# Fitting a minibinder to a GIY-YIG domain-containing protein

The starting design is a helical minibinder of 68 residues that rests its second and third helices against the target, a GIY-YIG domain-containing protein from Desulfovibrionaceae. All structures and binding outcomes here are computed, not measured.

Target sequence: MFKQKNWPFTGKSGTEYTLGIFAKTRPIPEYGGVYILAYTHPRGHRAGFKVNVLYIGKTRNFRKELENPPQADRLWEGNWNCIYLLRIDEPERRKEVLADLVAGNEISCQ

Starting binder: DHMSKKEILDFFDKNYGPFLQSFKGYLKIVAREDLGDEEATKDDLSPKTFEEYFKIFLKFVQDLEALN

This is the structural model for those sequences.
């Protein structure tokens, strides 16, 4: 078992957000918030995992959004396998959190 | 003898391509972390090191598939 159920991401502000982990094949909830799409894999000779962030977005409905994710061809090229979700019901809060996370993280899907 | 090399490689690529692509990506990243940029290539890995990485990655794939 991938033993963690969530993963911390830090924004530019220094705020740590705890996102729930979903495999790409897992049924996705219909609520909204901020999501991170990644290629996640274990380290080599070190313990732990590396999360290679491919895309960060926001939506009112994760399931609808991720049925046709942005930049699908680039996600495929990046070995996208993991989804990280943070439920946020308020639209303005989604904007704030997204901006903070985008500014604070390298996003390799170009 | 009964299948050309090309036919054999095409069969594996079609049926196991996504897994192999993901493993190649993993291997490139972790070899670079462990061995450094100049030495990190697929061709430079010992069979023992390759096997160690493969086992780690396979367990992760199995765990990820079982997450839900």
């Amino acid at each position: 078992m991938f033993k963690q159920k969530n993963w911390p991401f830090t924004g530019k502000s220094g705020t740590e957000y705890t996102l729930g982990i979903f495999a790409k094949t897992r049924p996705i909830p219909e609520y909204g918030g901020v999501y991170i799409l990644a290629y996640t894999h274990p380290r080599g000779h070190r313990a732990g995992f590396k999360v290679n962030v491919l895309y960060i977005g926001k939506t009112r409905n994760f399931r609808k959004e991720l049925e046709n994710p942005p930049q699908a061809d680039r996600l495929w090229e990046g070995n996208w396998n993991c989804i990280y979700l943070l439920r946020i019901d308020e639209p303005e809060r989604r904007k704030e959190v997204l901006a903070d996370l985008v500014a604070g993280n390298e996003i390799s899907c170009q | 003898d009964h299948m050309s090399k090309k036919e054999i490689l095409d069969f594996f690529d079609k049926n196991y391509g996504p897994f192999l692509q993901s493993f190649k990506g993993y291997l490139k990243i972790v070899a670079r972390e462990d061995l450094g940029d100049e030495e990190a290539t697929k061709d430079d890995l010992s069979p023992k090191t390759f096997e160690e990485y493969f086992k780690i990655f396979l367990k992760f794939v199995q765990d990820l598939e079982a997450l839900n």

The binder's helix 2 runs from target Trp76 and Asn79, past Tyr39 and His41, to the loop holding Gly44 and His45. Helix 3 leads from that loop across target Pro42 toward Phe2 and Ile21. Each trial alters the best design so far, and only a predicted improvement is carried forward.

## The two helices and the loop between them

Trial 1. What does Phe60→Asn do to predicted affinity for the target?

Prediction: It reduces it sharply. Phe60, on helix 3, lies against target Phe2, Thr40, His41, Pro42 and Phe49. The variant has no reliable bound structure, plausibly because a small amide cannot cover this largely nonpolar patch.

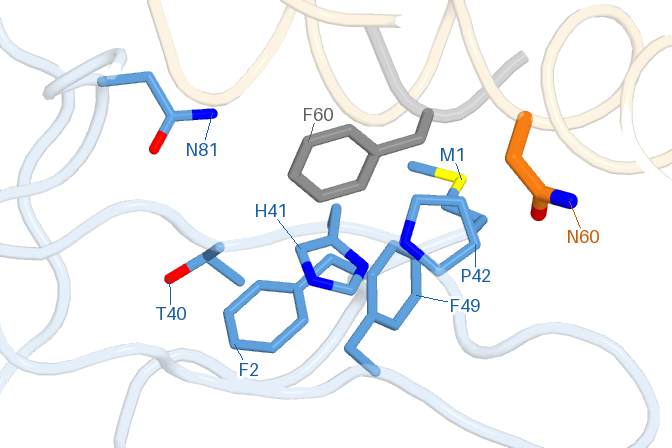
Phe60→Asn, with the old side chain gray, the new one orange, and target residues including Phe2, Pro42 and Phe49 blue. Throughout, dashed lines are the polar contacts of just the one model drawn; the text goes by what most predictions agree on, which may be fewer bonds.

Trial 2. What binding is expected of Gln21→Asn/Asp63→Val relative to the starting design?

Prediction: Likely impaired. Gln21 on helix 2 hydrogen-bonds to target Asn79 and the Trp76 backbone, while Asp63 on helix 3 touches target Met1 and Phe2. Asparagine may fall short of those bonds, and valine suits helices poorly, but the variant's placement is uncertain and neither mutation is isolated.

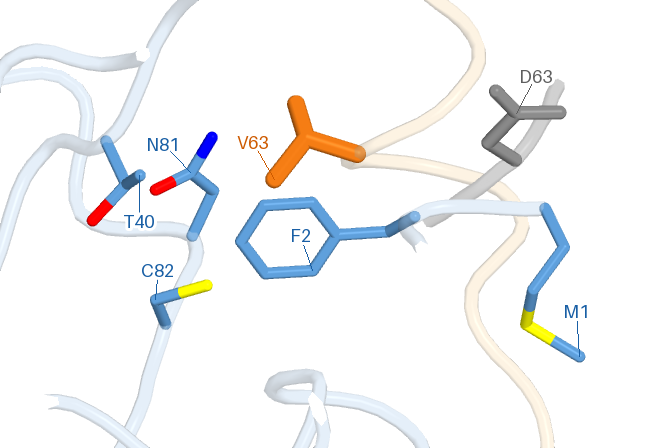
Asp63→Val, laid onto the earlier pose near target Met1, Phe2 and Thr40.

Trial 3. Does Asp37→Ser weaken or strengthen the modelled association?

Prediction: Neither, to any clear degree. This binder loop position makes no lasting target contact with either side chain. A hydrogen bond appears between the binder's Leu67 backbone and target Arg26 without evident benefit, so the starting design stays.

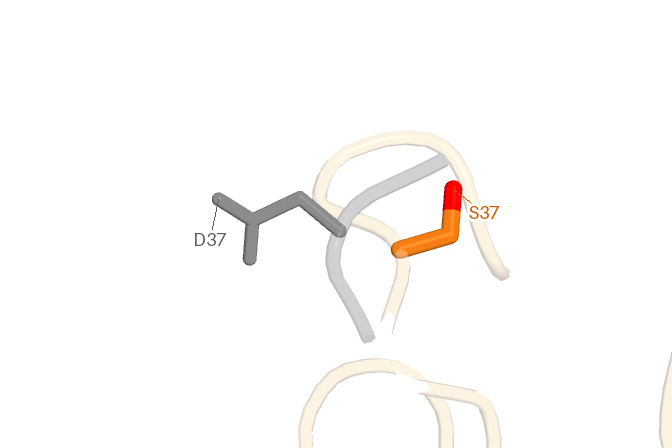
Asp37→Ser, with no target residue near enough to draw.

Trial 4. Is Phe60→Arg/Leu67→Gly expected to bind less or more avidly?

Prediction: Far less avidly. The ring at binder position 60 is gone, as is the helix 3 leucine that met target Phe2 and Ile21, and no convincing complex emerges. Charge on a nonpolar patch and a flexible glycine in the helix could both contribute.

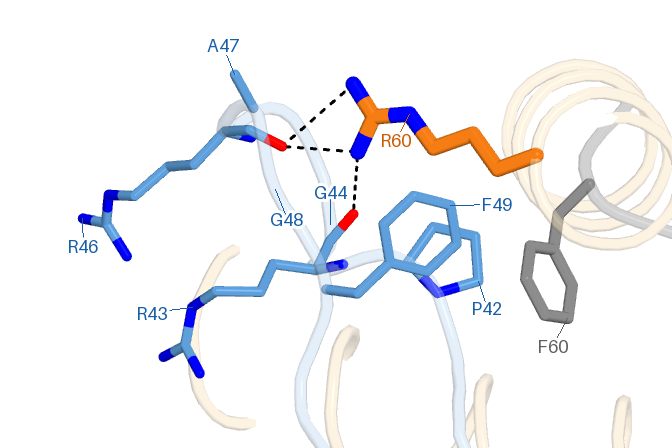
Phe60→Arg with target Pro42, Arg43, Arg46 and Phe49.

Trial 5. How does Phe60→Asp/Asp63→Glu affect computed affinity?

Prediction: It lowers it greatly. Binder position 63, formerly against target Met1 and Phe2, keeps its charge, while position 60 trades a ring for a carboxylate that is costly to bury. The binding mode is unresolved, but trial 1 suggests that losing Phe60 could suffice.

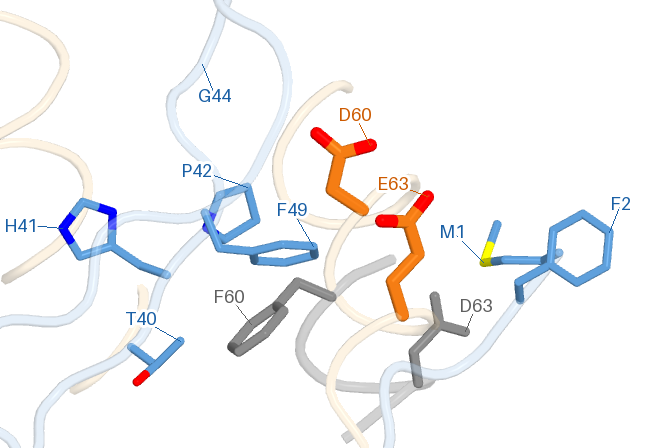
Phe60→Asp/Asp63→Glu with target Met1, Phe2, Pro42 and Phe49.

Trial 6. How should Ile29→Leu/Val30→Tyr compare with the best design so far?

Prediction: Binding is likely impaired. On helix 2, Ile29 rests on target His41 and Lys50, and binder Val30 on target Arg43 and Gly44. Altered branching or the bulky ring may spoil that fit, though there is no dependable model of the new contacts.

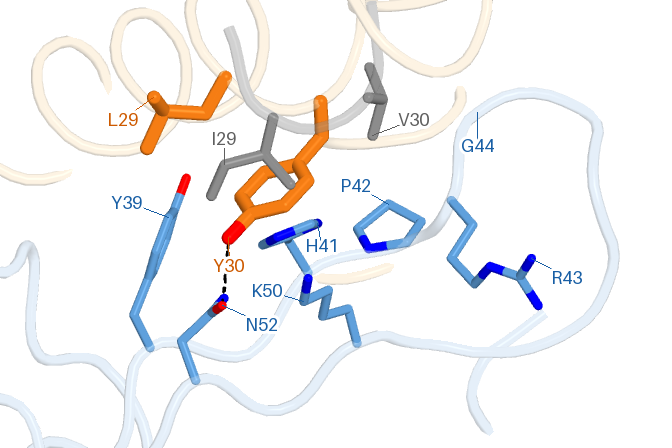
Ile29→Leu/Val30→Tyr with target His41, Arg43, Gly44 and Lys50.

Trial 7. Does Phe57→Leu strengthen or weaken the predicted association?

Prediction: It weakens it severely. Phe57 on helix 3 only grazes target Tyr39, His41 and Pro42, yet the variant cannot be placed reliably. Those light contacts do not explain the loss; perhaps the ring also braces the binder's helices.

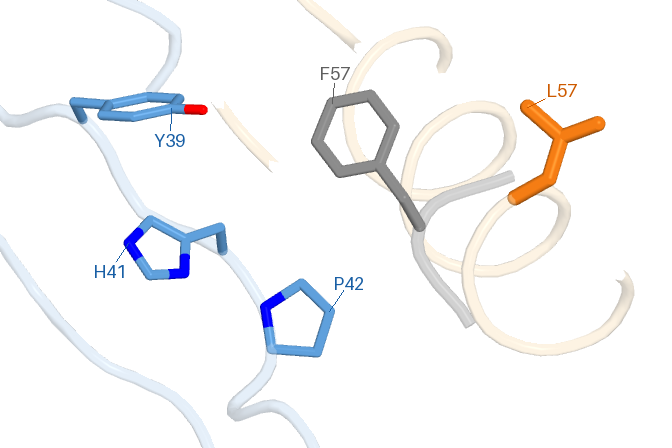
Phe57→Leu, overlaid on the earlier pose beside target Tyr39, His41 and Pro42.

Trial 8. Is Asp63→Phe/Leu64→Trp predicted to bind more or less avidly?

Prediction: Much less avidly. Leu64 on helix 3 nestles among target Phe2, Ala23, Asn81 and Cys82, and binder Asp63 meets target Met1 and Phe2. Adjacent large rings may overcrowd this corner, although no clear bound arrangement is available to show it.

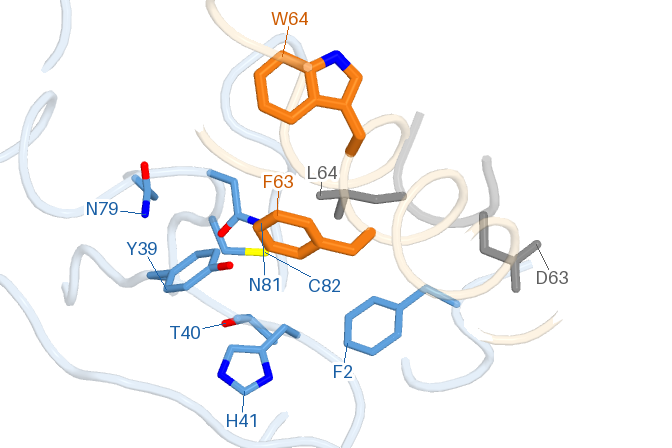
Asp63→Phe/Leu64→Trp, laid onto the earlier pose near target Phe2, Asn81 and Cys82.

Trial 9. What does Ile29→Gln/Val30→Glu do to modelled affinity?

Prediction: It reduces it greatly. The branched nonpolar groups that met target His41, Lys50, Arg43 and Gly44 become polar, and the complex is poorly defined. Glutamate might seem a natural partner for that arginine, but any attraction apparently fails to repay the lost packing.

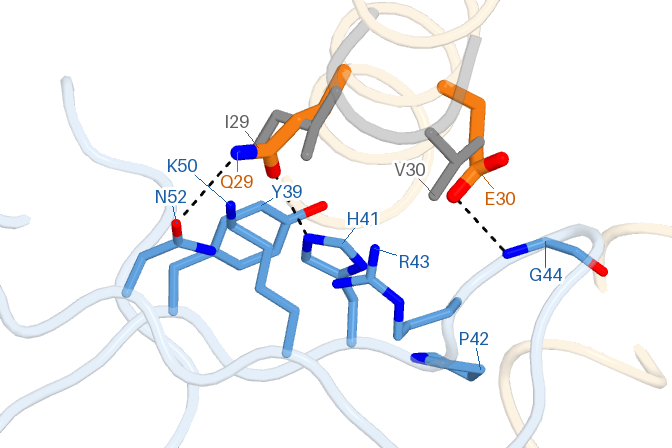
Ile29→Gln/Val30→Glu with target His41, Arg43, Gly44 and Lys50.

Trial 10. What is the expected binding outcome of Phe57→Arg?

Prediction: Likely much impaired. A charged chain replaces the ring near target Tyr39, His41 and Pro42, leaving no trustworthy pose. Since leucine also fares badly, binder position 57 seems to need the ring's shape as well as its nonpolar character.

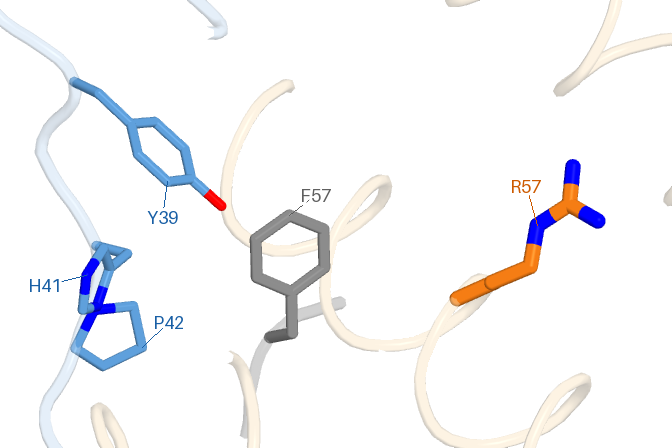
Phe57→Arg, overlaid on the earlier pose beside target Tyr39, His41 and Pro42.

## Around target Tyr39 and Phe2

Trial 11. Does Gly25→Ala/Leu67→Ala weaken or strengthen the computed association?

Prediction: It strengthens it. Gly25 on helix 2 only skims target Tyr39 and Asn79, whereas alanine sets a methyl group against Tyr39. Binder position 67 gives up target Phe2 and Ile21 and just brushes Arg26, while binder Lys59 gains contact with target Met1.

Filling a gap and steadying helix 2 would explain the gain, but neither mutation is tested alone. Both are carried forward.

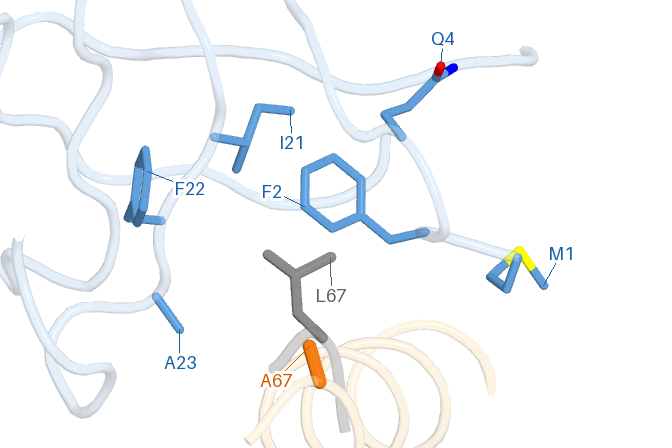
Leu67→Ala with target Phe2, Ile21 and Ala23.

Trial 12. Is Ser22→Glu/Leu64→Phe expected to bind less or more avidly than this new design?

Prediction: About equally avidly. On helix 2, Glu22 keeps the backbone hydrogen bond to target Tyr39 but swaps serine's side-chain bond for packing. Binder Phe64 retains target Phe2 and loses Ala23 and Asn81. Elsewhere in the binder, Gln21 loses its hydrogen bonds while Ile29 and Ile56 gain packing. These changes may cancel, and neither mutation is kept.

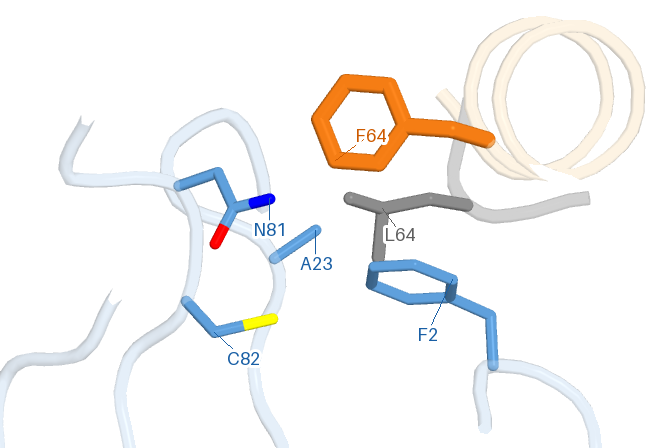
Leu64→Phe with target Phe2, Ala23, Asn81 and Cys82.

Trial 13. What happens to predicted affinity with Glu33→Gln/Phe60→Tyr?

Prediction: It falls steeply. Glu33 on helix 2 loses the charge behind its salt bridge to target Arg43, and tyrosine adds a hydroxyl to the ring lying against target Phe2, Pro42 and Phe49. That patch may not accept even this addition, but with paired mutations and an uncertain pose, the cause stays open.

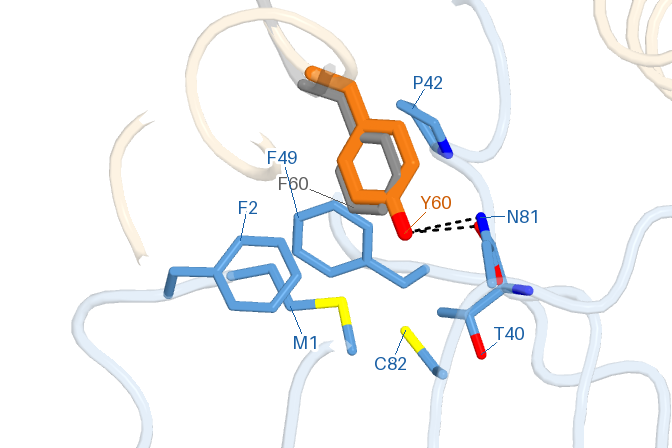
Phe60→Tyr with target Phe2, Thr40, Pro42 and Phe49.

## The rim of the interface and beyond

Trial 14. What binding is expected of Phe19→Tyr relative to the best design so far?

Prediction: Likely much improved. Phe19 on helix 2 has no persistent target contact, but tyrosine hydrogen-bonds to target Thr25 and lies against Thr25 and Asn81. Binder Pro18 also reaches target Thr25, binder Ser22 shifts its packing from target Asn79 to Tyr39 and Asn81, and binder Val30 loses its contacts.

The hydroxyl is the only addition, and it probably secures this edge by finding a polar partner. Tyr19 is carried forward.

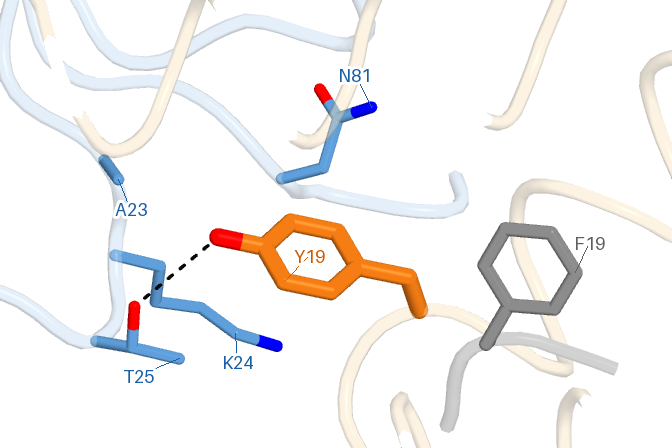
Phe19→Tyr, with the old binder laid onto the new pose near target Lys24, Thr25 and Asn81.

Trial 15. Does Ser22→Tyr/Ala67→Met weaken or strengthen the modelled association?

Prediction: It weakens it. Binder Tyr22 contacts target Asn79, Trp80 and Asn81 and hydrogen-bonds to the Trp80 backbone, while binder Met67 adds target Phe2 to the existing Ile21 contact. However, binder Pro18 and Tyr19 both let go of target Thr25. The new contacts seem to cost a more valuable one, and the pair is dropped.

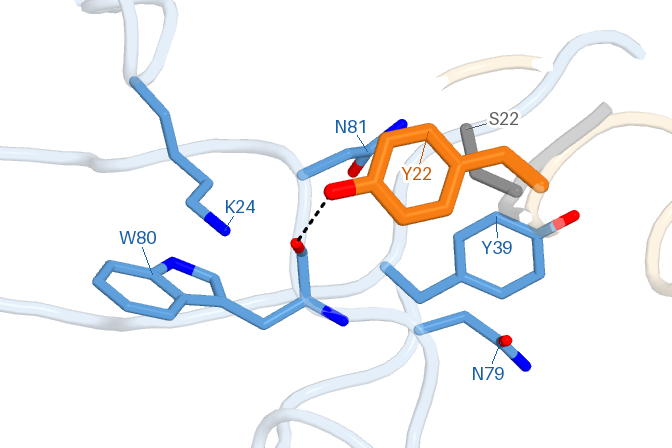
Ser22→Tyr with target Tyr39, Asn79, Trp80 and Asn81.

Trial 16. Is binder Glu39→Asp predicted to give less or more avid binding?

Prediction: Much the same. Neither acid holds onto the target from this loop, so shortening the side chain probably matters little. Binder Lys59 picks up target Met1 without clear advantage, and the glutamate stays.

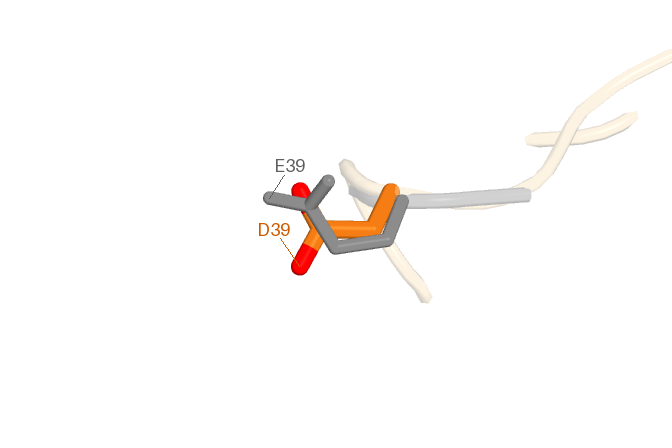
Binder Glu39→Asp, with no target residue close enough to show.

Trial 17. What does Gln21→Trp/Leu64→Gln do to computed affinity?

Prediction: It reduces it. Binder position 21 exchanges hydrogen bonds with target Trp76 and Asn79 for a bond to the Glu77 backbone. Binder Gln64 keeps target Phe2 but loses Ala23 and Cys82. The pose shifts, separating binder Pro18 and Tyr19 from target Thr25. Either mutation could be responsible, and neither is kept.

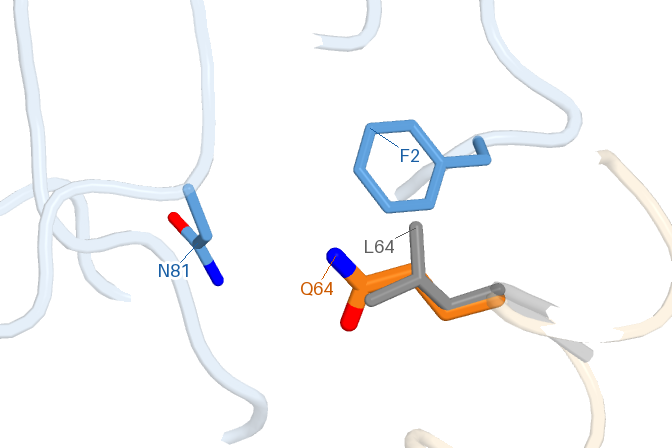
Leu64→Gln, with the old binder laid onto the new pose near target Phe2 and Asn81.

Trial 18. How should Tyr19→Ile/Asn68→Val compare with the best design so far?

Prediction: Binding is likely much impaired. Isoleucine loses tyrosine's hold on target Thr25 and Asn81. At the binder's tail, Val68 keeps a backbone hydrogen bond to target Arg26, but lacks asparagine's bonds to the target's Lys5 and Ile21 backbones and its contact with Phe22. Both lost polar groups may matter, and the variant is set aside.

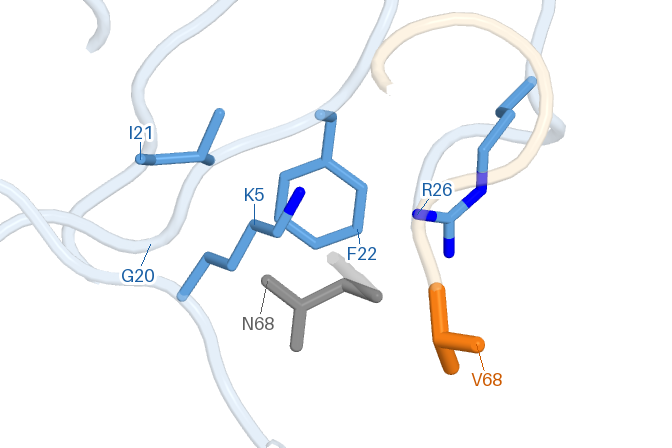
Asn68→Val with target Lys5, Ile21, Phe22 and Arg26.

Trial 19. Does Tyr26→Phe/Glu65→Leu weaken or strengthen the predicted association?

Prediction: It strengthens it. On helix 2, Phe26 keeps its backbone hydrogen bond to target Tyr39 and its packing with His41 and Pro42, and adds Gly44. On helix 3, position 65 trades a hydrogen bond to target Thr25 for nonpolar contact with Ala23. Binder Tyr19 now also touches target Lys24 and bonds to the Thr25 backbone.

Removing the glutamate may let that tyrosine settle closer, but the credit cannot be divided. Both mutations are kept.

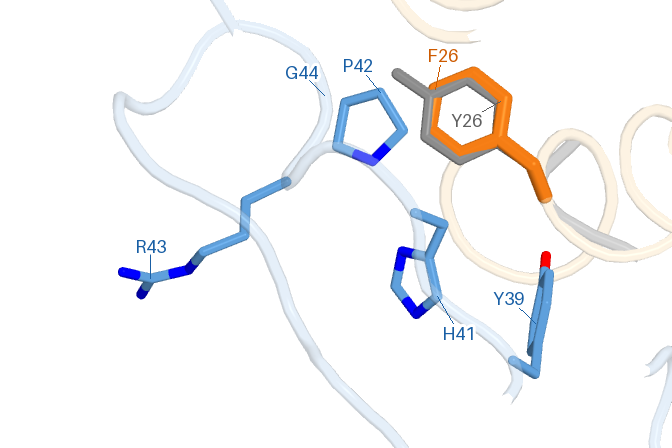
Tyr26→Phe with target Tyr39, His41, Pro42 and Gly44.

## The whole interface

The best design overall comes from trial 19. It carries Phe19→Tyr/Gly25→Ala/Tyr26→Phe/Glu65→Leu/Leu67→Ala, has a confidently modelled interface, and is predicted to bind far better than the start.

Final binder: DHMSKKEILDFFDKNYGPYLQSFKAFLKIVAREDLGDEEATKDDLSPKTFEEYFKIFLKFVQDLLAAN

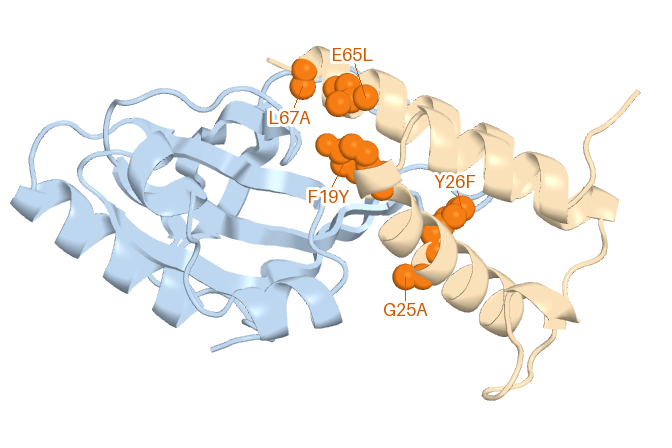
The final complex, with the target pale blue, the binder pale orange, and side chains that differ from the start as orange spheres.

The predictions favor phenylalanine at binder positions 57 and 60, around target His41 and Pro42, and tyrosine at binder position 19 to hydrogen-bond with target Thr25. Around these, they favor the binder pairs Ala25 with Ala67 and Phe26 with Leu65. On the weaker evidence of paired mutations, they also favor keeping the binder's branched Ile29 and Val30, its hydrogen-bonding amides Gln21 and Asn68, and leucine or perhaps phenylalanine at 64.

They disfavor polar or charged replacements for binder Phe60, loss of the ring at 57, polar residues at 29 and 30 together, and large rings at 63 and 64 together. The conservative changes tried at binder loop positions 37 and 39 offer no predicted gain, and added bulk is best avoided where it draws binder Tyr19 away from target Thr25.